An arginine on a surface loop is the most distinctive residue of this site on a carboxypeptidase regulatory-like domain-containing protein from Gimesia. Around it lie a loop bearing tyrosine, methionine and histidine, and a partly hydrophobic strand surface. The binder was a 120-residue nanobody. Nothing was tested at the bench, so all structures and effects on binding are model predictions.

Target: MVSISRFSSQFLLFMIIFIALGCGQRGSDQPDLGYVQGTVTMDGKPFVGAIIVFSPENGRQSAGTLDENGKYELEYMHHSKGAKLGSHTIGFGTPTGETLAVPIPKKYLYGTETGLKAEVKPGNNSFDFSLKSK

Starting nanobody: EVQLVESGGGLVQAGGSLRLSCAASGFTISDSESYWYRQAPGKEREWVAAIDSEGDTEYADSVKGRFTISRDNSKNTVYLQMNSLKPEDTAVYYCNVDRFSRNGTLLEYWGQGTQVTVSS

This is the structural model for those sequences.
């Protein structure tokens, strides 16, 4: 903090430090989220009906359901749009009581090393995935 | 057998406090994300609070600063401490836990609900 205000910028950084800390935001439990949407295909066709899950390194995951066009939009904890900022691994699951027309290959199941990753940034994000059944 | 059992609801005057409990059996609650929801008569169910496996908490804007979610892993129980209660907090409160099975199926567990009534 002090090291970045060595010489010519000390006056401005000093004033910014005292004012810019945003005390109200430090008390918030909710992390910053980026809005996330995208499209998933299986063997070149829309992957329909599965749950896509974005798992951050720490904290709560976000999930969405793939529609008839293979499109999803993430929700954080069933109530807010988006996902935590930062790196995520992606996996897939089946909704309760559903049987998917195209089953999820075991290599893409939530909780496995799927090899699918995304970096969520502030604002709008779009991540598309092209899966293979074999 | 997997169960979630809520308790601690009741009638309380505005400004009062209640502590709700959600006791889990048949699985380890600390490995999951736990939620409290509520539903008032004639309204849709709404999210109230959440606690994740790391112990990080989040709250709906309407309850921030008044409600506290917590977990006691030794008792396999999630709590909702409700302070400064208002008539608009009147609802059935539900405990919810979601987890994925090893086959990738989402398993949703809901408690039976406990009534909270706040009189003015």
């Amino acid at each position: 903090m002090v090291s970045i205000s060595r010489f010519s910028s000390q006056f401005l950084l000093f004033m910014i430090i005292f004012i810019a800390l945003g005390c109200g935001q430090r008390g918030s439990d909710q992390p910053d989220l980026g809005y996330v949407q995208g499209t998933v295909t299986m063997d070149g066709k829309p992957f329909v009906g599965a749950i896509i899950v974005f798992s951050p390194e720490n904290g709560r995951q976000s999930a969405g359901t793939l529609d008839e066009n293979g499109k999803y939009e993430l929700e954080y904890m069933h109530h807010s749009k988006g996902a935590k900022l930062g790196s995520h691994t992606i996996g897939f699951g089946t909704p309760t009581g559903e049987t998917l027309a195209v089953p999820i290959p075991k290599k893409y199941l939530y909780g496995t090393e799927t090899g699918l990753k995304a970096e969520v940034k502030p604002g709008n994000n779009s991540f598309d995935f092209s899966l293979k059944s074999k | 057998e997997v169960q979630l059992v809520e308790s601690g609801g009741g009638l309380v005057q505005a400004g009062g406090s209640l502590r709700l409990s959600c006791a889990a059996s048949g699985f380890t609650i600390s490995d999951s994300e736990s939620y409290w929801y509520r539903q008032a008569p004639g309204k849709e169910r709404e999210w109230v609070a959440a606690i994740d496996s790391e112990g990080d908490t989040e709250y709906a804007d309407s309850v921030k600063g008044r409600f506290t979610i917590s977990r006691d892993n030794s008792k396999n129980t999630v709590y909702l401490q409700m302070n400064s209660l208002k008539p608009e907090d009147t609802a059935v409160y539900y405990c919810n836990v979601d987890r994925f099975s090893r086959n990738g199926t989402l398993l949703e567990y809901w408690g039976q609900g406990t009534q909270v009534t706040v009189s003015s």

Numbering is sequential along each chain, with no antibody scheme applied. At the start, the nanobody's CDR1 and CDR2 gathered around the target's Arg60 and Met77, while CDR3 ran along the target's Thr94. Each round mutated the best design so far, called the parent.

## Round 1: position 98

Asp98→Glu in CDR3 was predicted to improve binding, and it was kept. Both acids hydrogen-bonded to the target's His78, but glutamate also packed against it, probably thanks to its extra methylene. The pose shifted, costing the nanobody's Asp52 its salt bridge to the target's Arg60.

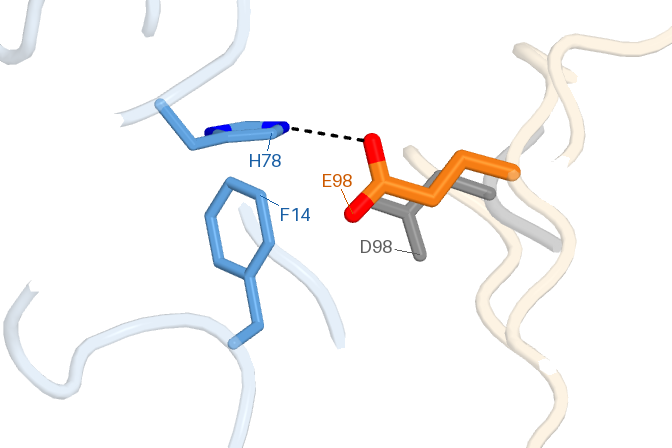
Asp98→Glu near the target's Phe14 and His78, with the old side chain gray, the new one orange and target residues blue. Only one of the repeated predictions is pictured each time, with dashes for its possible hydrogen bonds; the text follows the consensus of the predictions, so the two can differ.

## Round 2: positions 58 and 103

With Glu58→Tyr + Asn103→Asp, predicted binding was weaker. In CDR2, Tyr58 preserved the hydrogen bond to the target's Tyr76 but traded packing there for the target's Asp29, Gln30 and Met77. Residue 103 in CDR3 only grazed the target's Leu109 either way. These contacts don't explain the loss, and the parent stayed.

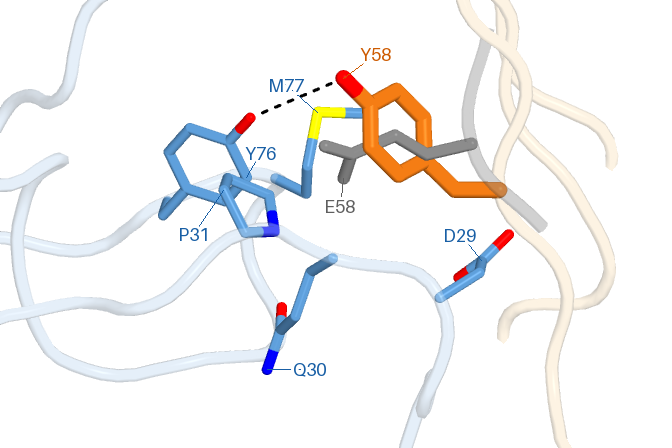
Glu58→Tyr with the target's Asp29, Gln30, Tyr76 and Met77.

## Round 3: positions 58 and 106

Glu58→Ile + Leu106→Asn made the nanobody far less likely to bind, by the model, and left no reliable pose. Isoleucine cannot make Glu58's side-chain hydrogen bond to the target's Tyr76. In CDR3, polar asparagine replaced a leucine that had rested on the target's Ile51. Either change could have hurt.

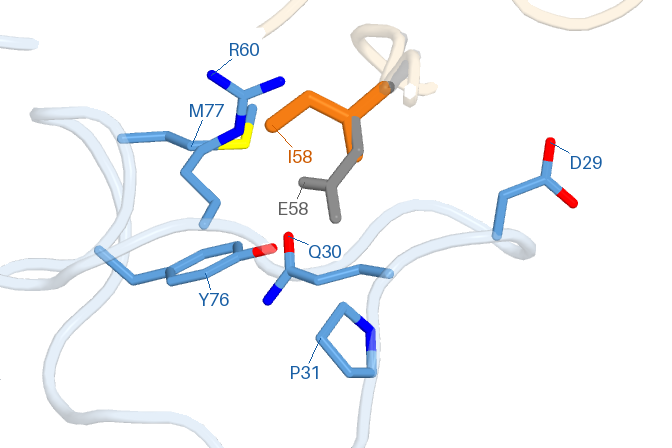
Glu58→Ile overlaid on the parent's pose, near the target's Arg60, Tyr76 and Met77.

## Round 4: positions 104 and 106

Gly104→Ile + Leu106→Trp was predicted to impair binding severely, and the complex could not be modelled with confidence. Both original CDR3 residues had formed main-chain hydrogen bonds with the target's Thr94. Adding so much bulk may have kept the backbones apart.

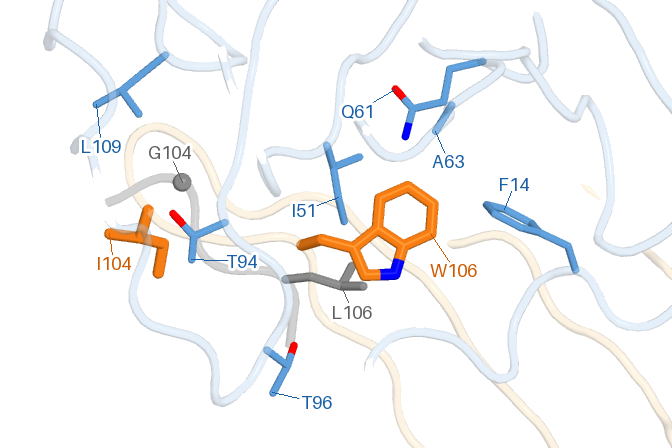
Gly104→Ile and Leu106→Trp near the target's Ile51, Thr94, Thr96 and Leu109.

## Round 5: positions 101 and 104

Predicted binding was stronger with Ser101→Asp + Gly104→Ala, which became the parent. Ala104 retained the main-chain bond to the target's Thr94 and added packing on its Leu109 and Tyr110, suggesting that a methyl fits this hydrophobic spot. Residue 101, also in CDR3, had no lasting contact in either form. Alanine is the likelier contributor, though it was never tried alone.

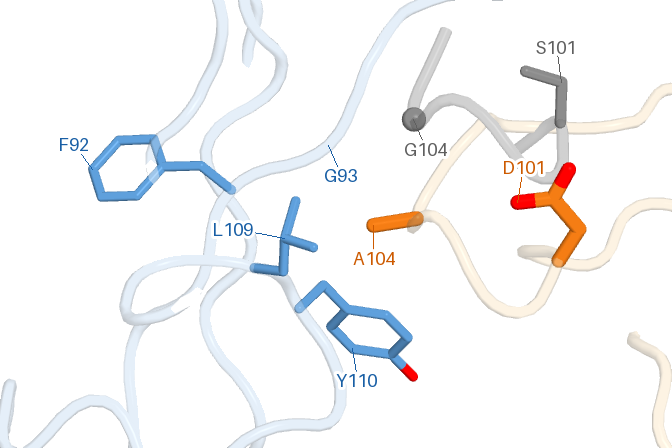
Ser101→Asp and Gly104→Ala with the target's Phe92, Gly93, Leu109 and Tyr110.

## Round 6: positions 56 and 106

Asp56→Gly + Leu106→Ile gave much weaker predicted binding and no trustworthy pose. Asp56 in CDR2 had a hydrogen bond to the target's Arg60 that involved the backbone, and glycine may have loosened that loop. Isoleucine branches closer to the main chain than leucine and might sit differently on the target's Ile51.

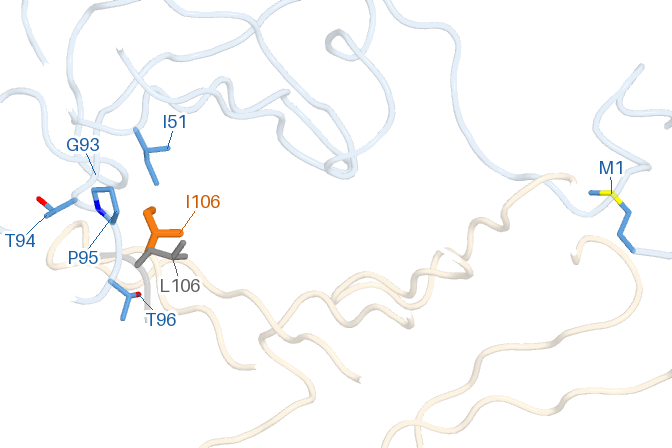
Leu106→Ile beside the target's Ile51, Thr94, Pro95 and Thr96.

## Round 7: positions 35 and 106

The model rated Tyr35→Thr + Leu106→Thr far less likely to bind, again without a dependable pose. The first mutation removed a CDR1 ring that had lain against the target's His78. The second offered the target's Ile51 a shorter, more polar partner. Their effects cannot be separated.

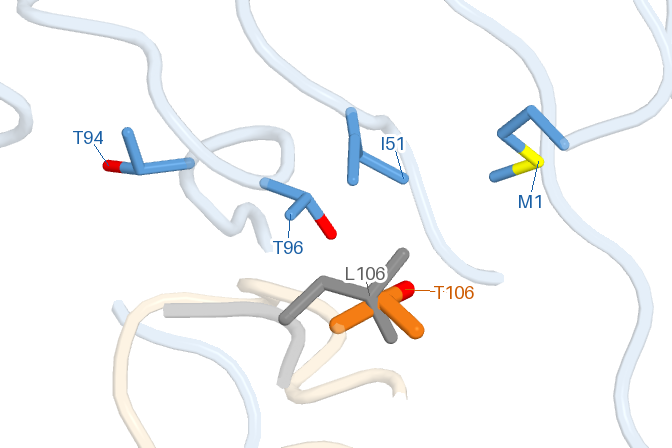
Leu106→Thr overlaid on the parent's pose, by the target's Ile51, Thr94 and Thr96.

## Round 8: position 100

Phe100→Trp left predicted binding about the same and was not kept. Both CDR3 rings covered the target's Ile51, Val53 and Tyr110, and tryptophan also reached its Gly93. This patch apparently accepts a larger aromatic without rewarding it.

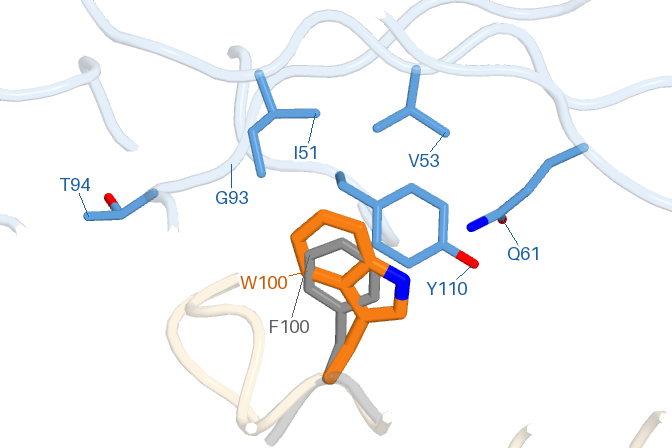
Phe100→Trp with the target's Ile51, Val53, Gly93 and Tyr110.

## Round 9: position 106

Leu106→Gly on its own was predicted to impair binding. Backbone hydrogen bonding to the target's Thr94 and Thr96 survived, but the packing on its Ile51 vanished. As the pose moved, the nanobody's Asp52, Asp56 and Glu58 also lost contacts with the target's Arg60. The leucine side chain therefore seems to help seat the whole nanobody.

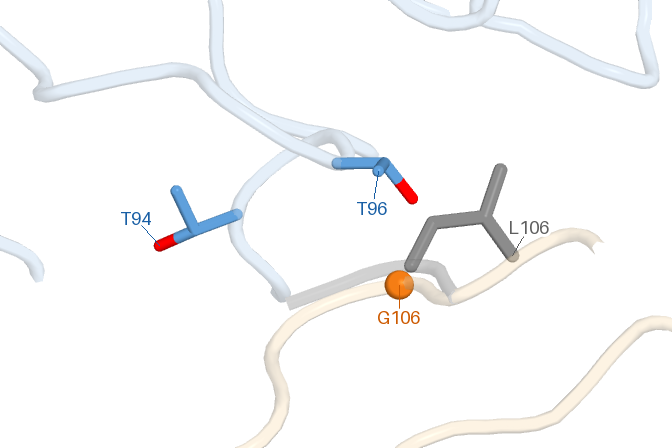
Leu106→Gly next to the target's Thr94 and Thr96.

## Round 10: positions 58 and 98

Glu58→Gln + Glu98→Phe weakened predicted binding. Glu58 had been salt-bridged to the target's Arg60, hydrogen-bonded to its Tyr76 and packed on its Met77, whereas neutral glutamine held only the contact with the target's Asp29. Phe98 lost touch with the target's His78. Both losses plausibly counted.

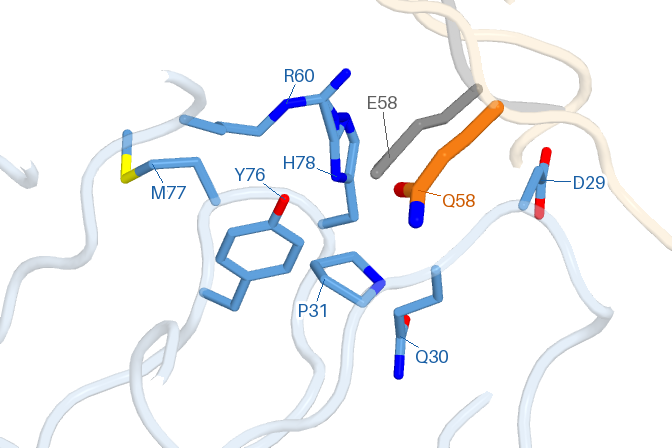
Glu58→Gln among the target's Asp29, Arg60, Tyr76, Met77 and His78.

## Round 11: positions 52 and 106

Asp52→Ser + Leu106→Phe was about as likely to bind as the parent, by the model, and was set aside. Ser52 in CDR2 withdrew to the fringe of the target's Arg60. Phe106 took over leucine's packing on the target's Ile51 and maintained the backbone bonds to its Thr94 and Thr96. A phenyl ring appears to fit, although the mutations could have offset each other.

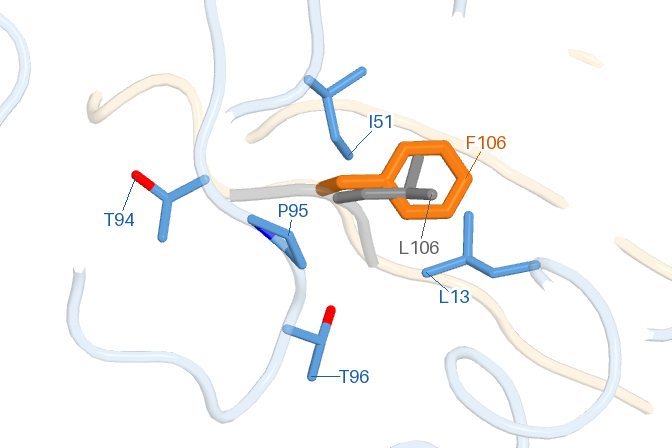
Leu106→Phe with the target's Ile51, Thr94, Pro95 and Thr96.

## Round 12: positions 54 and 58

Glu54→Phe + Glu58→Tyr was predicted to improve binding and became the parent. Glu54 in CDR2 had made no consistent contact, but phenylalanine lay against the target's Gly59 and Arg60; arginine's flat guanidinium and aliphatic stem are good partners for rings. Tyr58 gave up the salt bridge to that arginine while holding the target's Tyr76 and Met77. In the shifted pose, the nanobody's Glu98 let go of the target's His78.

Since Tyr58 was also in round 2's weaker pair, Phe54 is the more tempting explanation, but the parent and accompanying mutation both differed.

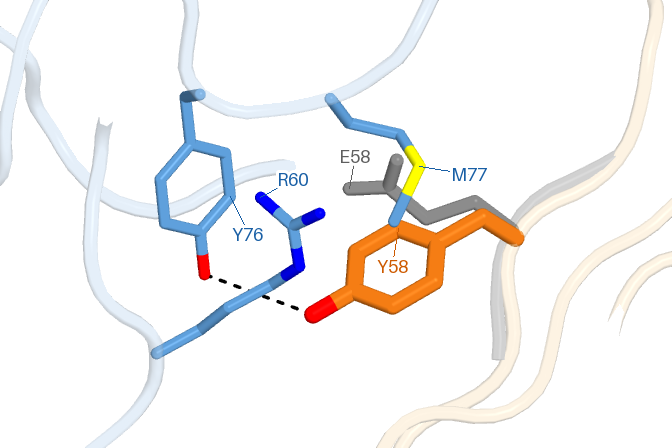
Glu58→Tyr with the target's Arg60, Tyr76 and Met77.

## Round 13: positions 58 and 105

Predicted binding fell with Tyr58→Val + Thr105→Tyr. Valine still touched the target's Met77 but lost both the packing and the hydrogen bond with its Tyr76. In CDR3, Tyr105 leaned on the target's Thr94, which threonine had only brushed. That gain probably could not cover the loss at 58.

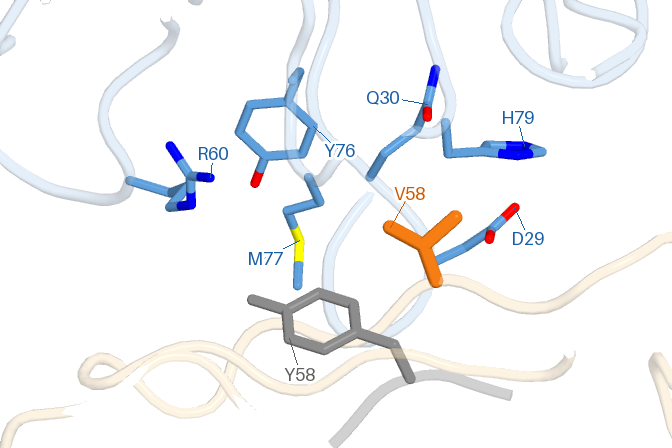
Tyr58→Val near the target's Arg60, Tyr76 and Met77.

## Round 14: positions 52 and 105

Asp52→Tyr + Thr105→Asn was far less likely to bind, by the model. Tyr52 stayed against the target's Arg60 and hydrogen-bonded to its Gln30, while Asn105 bonded to the target's Thr94 and Thr96 and packed on its Ile51. However, these contacts belonged to a different pose, which suggests that the pair disrupted the parent's arrangement.

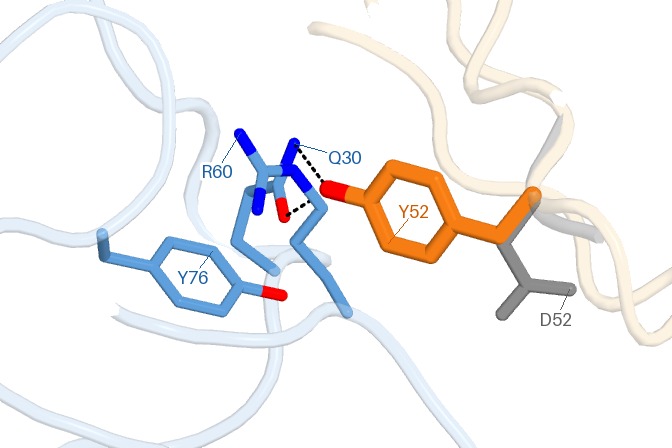
Asp52→Tyr with the target's Gln30, Arg60 and Tyr76.

## Round 15: positions 50 and 52

For Ala50→Gln + Asp52→Asn, predicted binding was much weaker and no convincing pose emerged. Ala50 in CDR2 had sat against the target's Met77, where glutamine may be too long and polar. Asn52 removed a negative charge beside the target's Arg60, but so had serine in round 11's neutral pair, which casts more suspicion on Gln50.

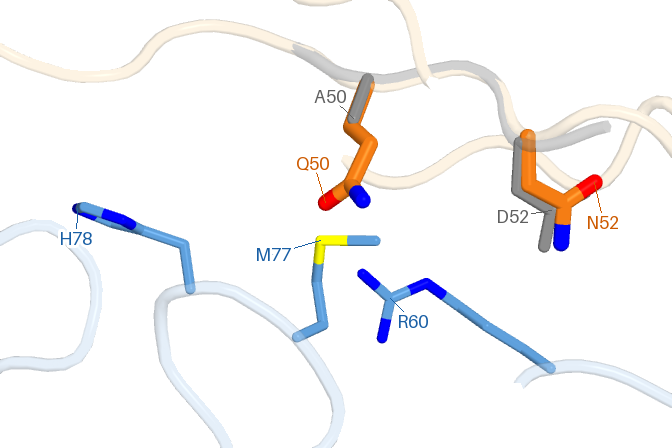
Ala50→Gln and Asp52→Asn overlaid on the parent's pose, near the target's Arg60, Met77 and His78.

## Round 16: positions 35 and 108

Tyr35→His + Glu108→Lys strengthened predicted binding and was carried forward. Residue 35 made only glancing contact with the target's Met77 before and after, and residue 108 in CDR3 packed on the target's Thr96 with either charge. The pose shifted, but the contacts offer no clear reason for the gain.

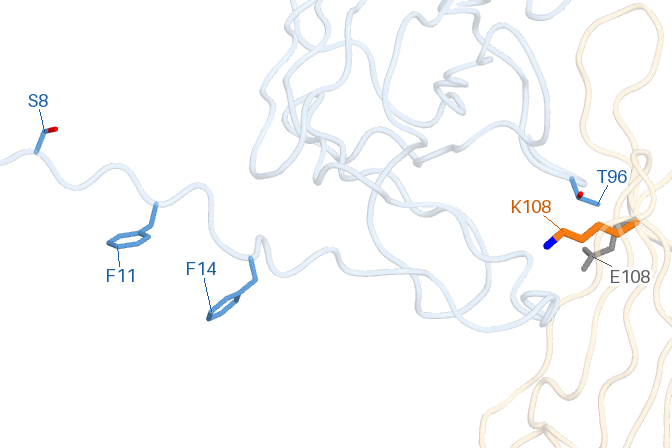
Glu108→Lys with the target's Phe11, Phe14 and Thr96.

## Round 17: position 107

Leu107→His made no real difference to predicted binding, so the parent stood. Both CDR3 side chains merely skimmed the target's Thr96, as expected for a position at the edge of the interface.

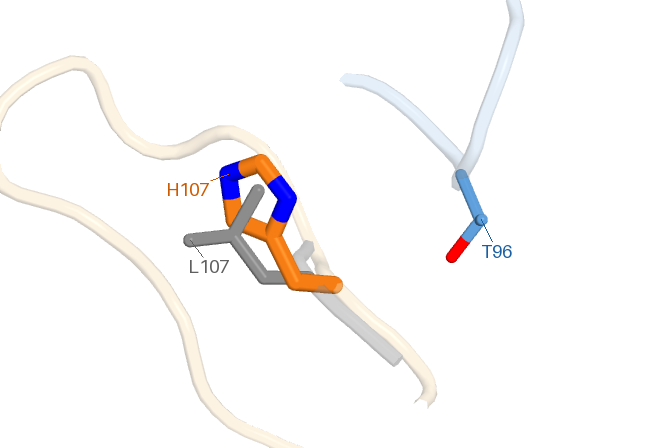
Leu107→His beside the target's Thr96.

## The resulting design

The best design came from round 16 and carried Tyr35→His + Glu54→Phe + Glu58→Tyr + Asp98→Glu + Ser101→Asp + Gly104→Ala + Glu108→Lys. Its predicted binding was far stronger than the starting nanobody's, with a confidently modelled interface.

Final nanobody: EVQLVESGGGLVQAGGSLRLSCAASGFTISDSESHWYRQAPGKEREWVAAIDSFGDTYYADSVKGRFTISRDNSKNTVYLQMNSLKPEDTAVYYCNVERFDRNATLLKYWGQGTQVTVSS

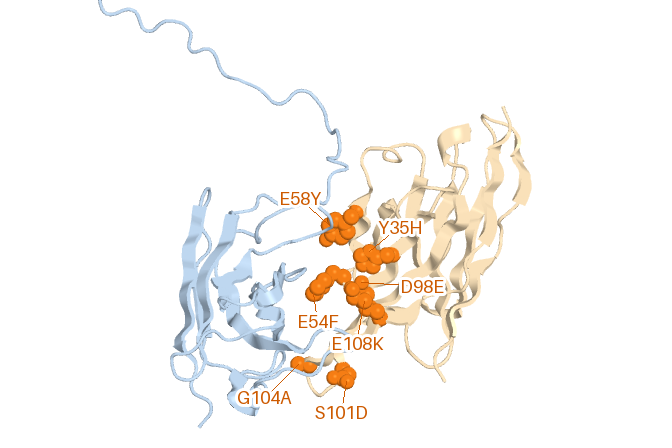
The final complex, with the target pale blue, the nanobody pale orange and the side chains that differ from the start as orange spheres.

## What this target wants

Along the target's Thr94 and Thr96, the predictions favor backbone hydrogen bonding from CDR3, backed by hydrophobic packing. That means leucine or perhaps phenylalanine at nanobody position 106 against the target's Ile51, phenylalanine or tryptophan at 100 over its Val53 and Tyr110, and a small alanine at 104 by its Leu109.

Around the target's Arg60, they favor the nanobody's Glu33 as a salt-bridge partner and Phe54 with Tyr58 as packing partners. Position 58 seems to need a side chain that can hydrogen-bond to the target's Tyr76. The nanobody's Ala50 and framework Trp47 cover the target's Met77.

The predictions argue against glycine at nanobody position 106. Asparagine, threonine, isoleucine or tryptophan there, aliphatic residues at 58, and larger side chains at 50 or 52 also look risky, though each appeared only alongside another mutation.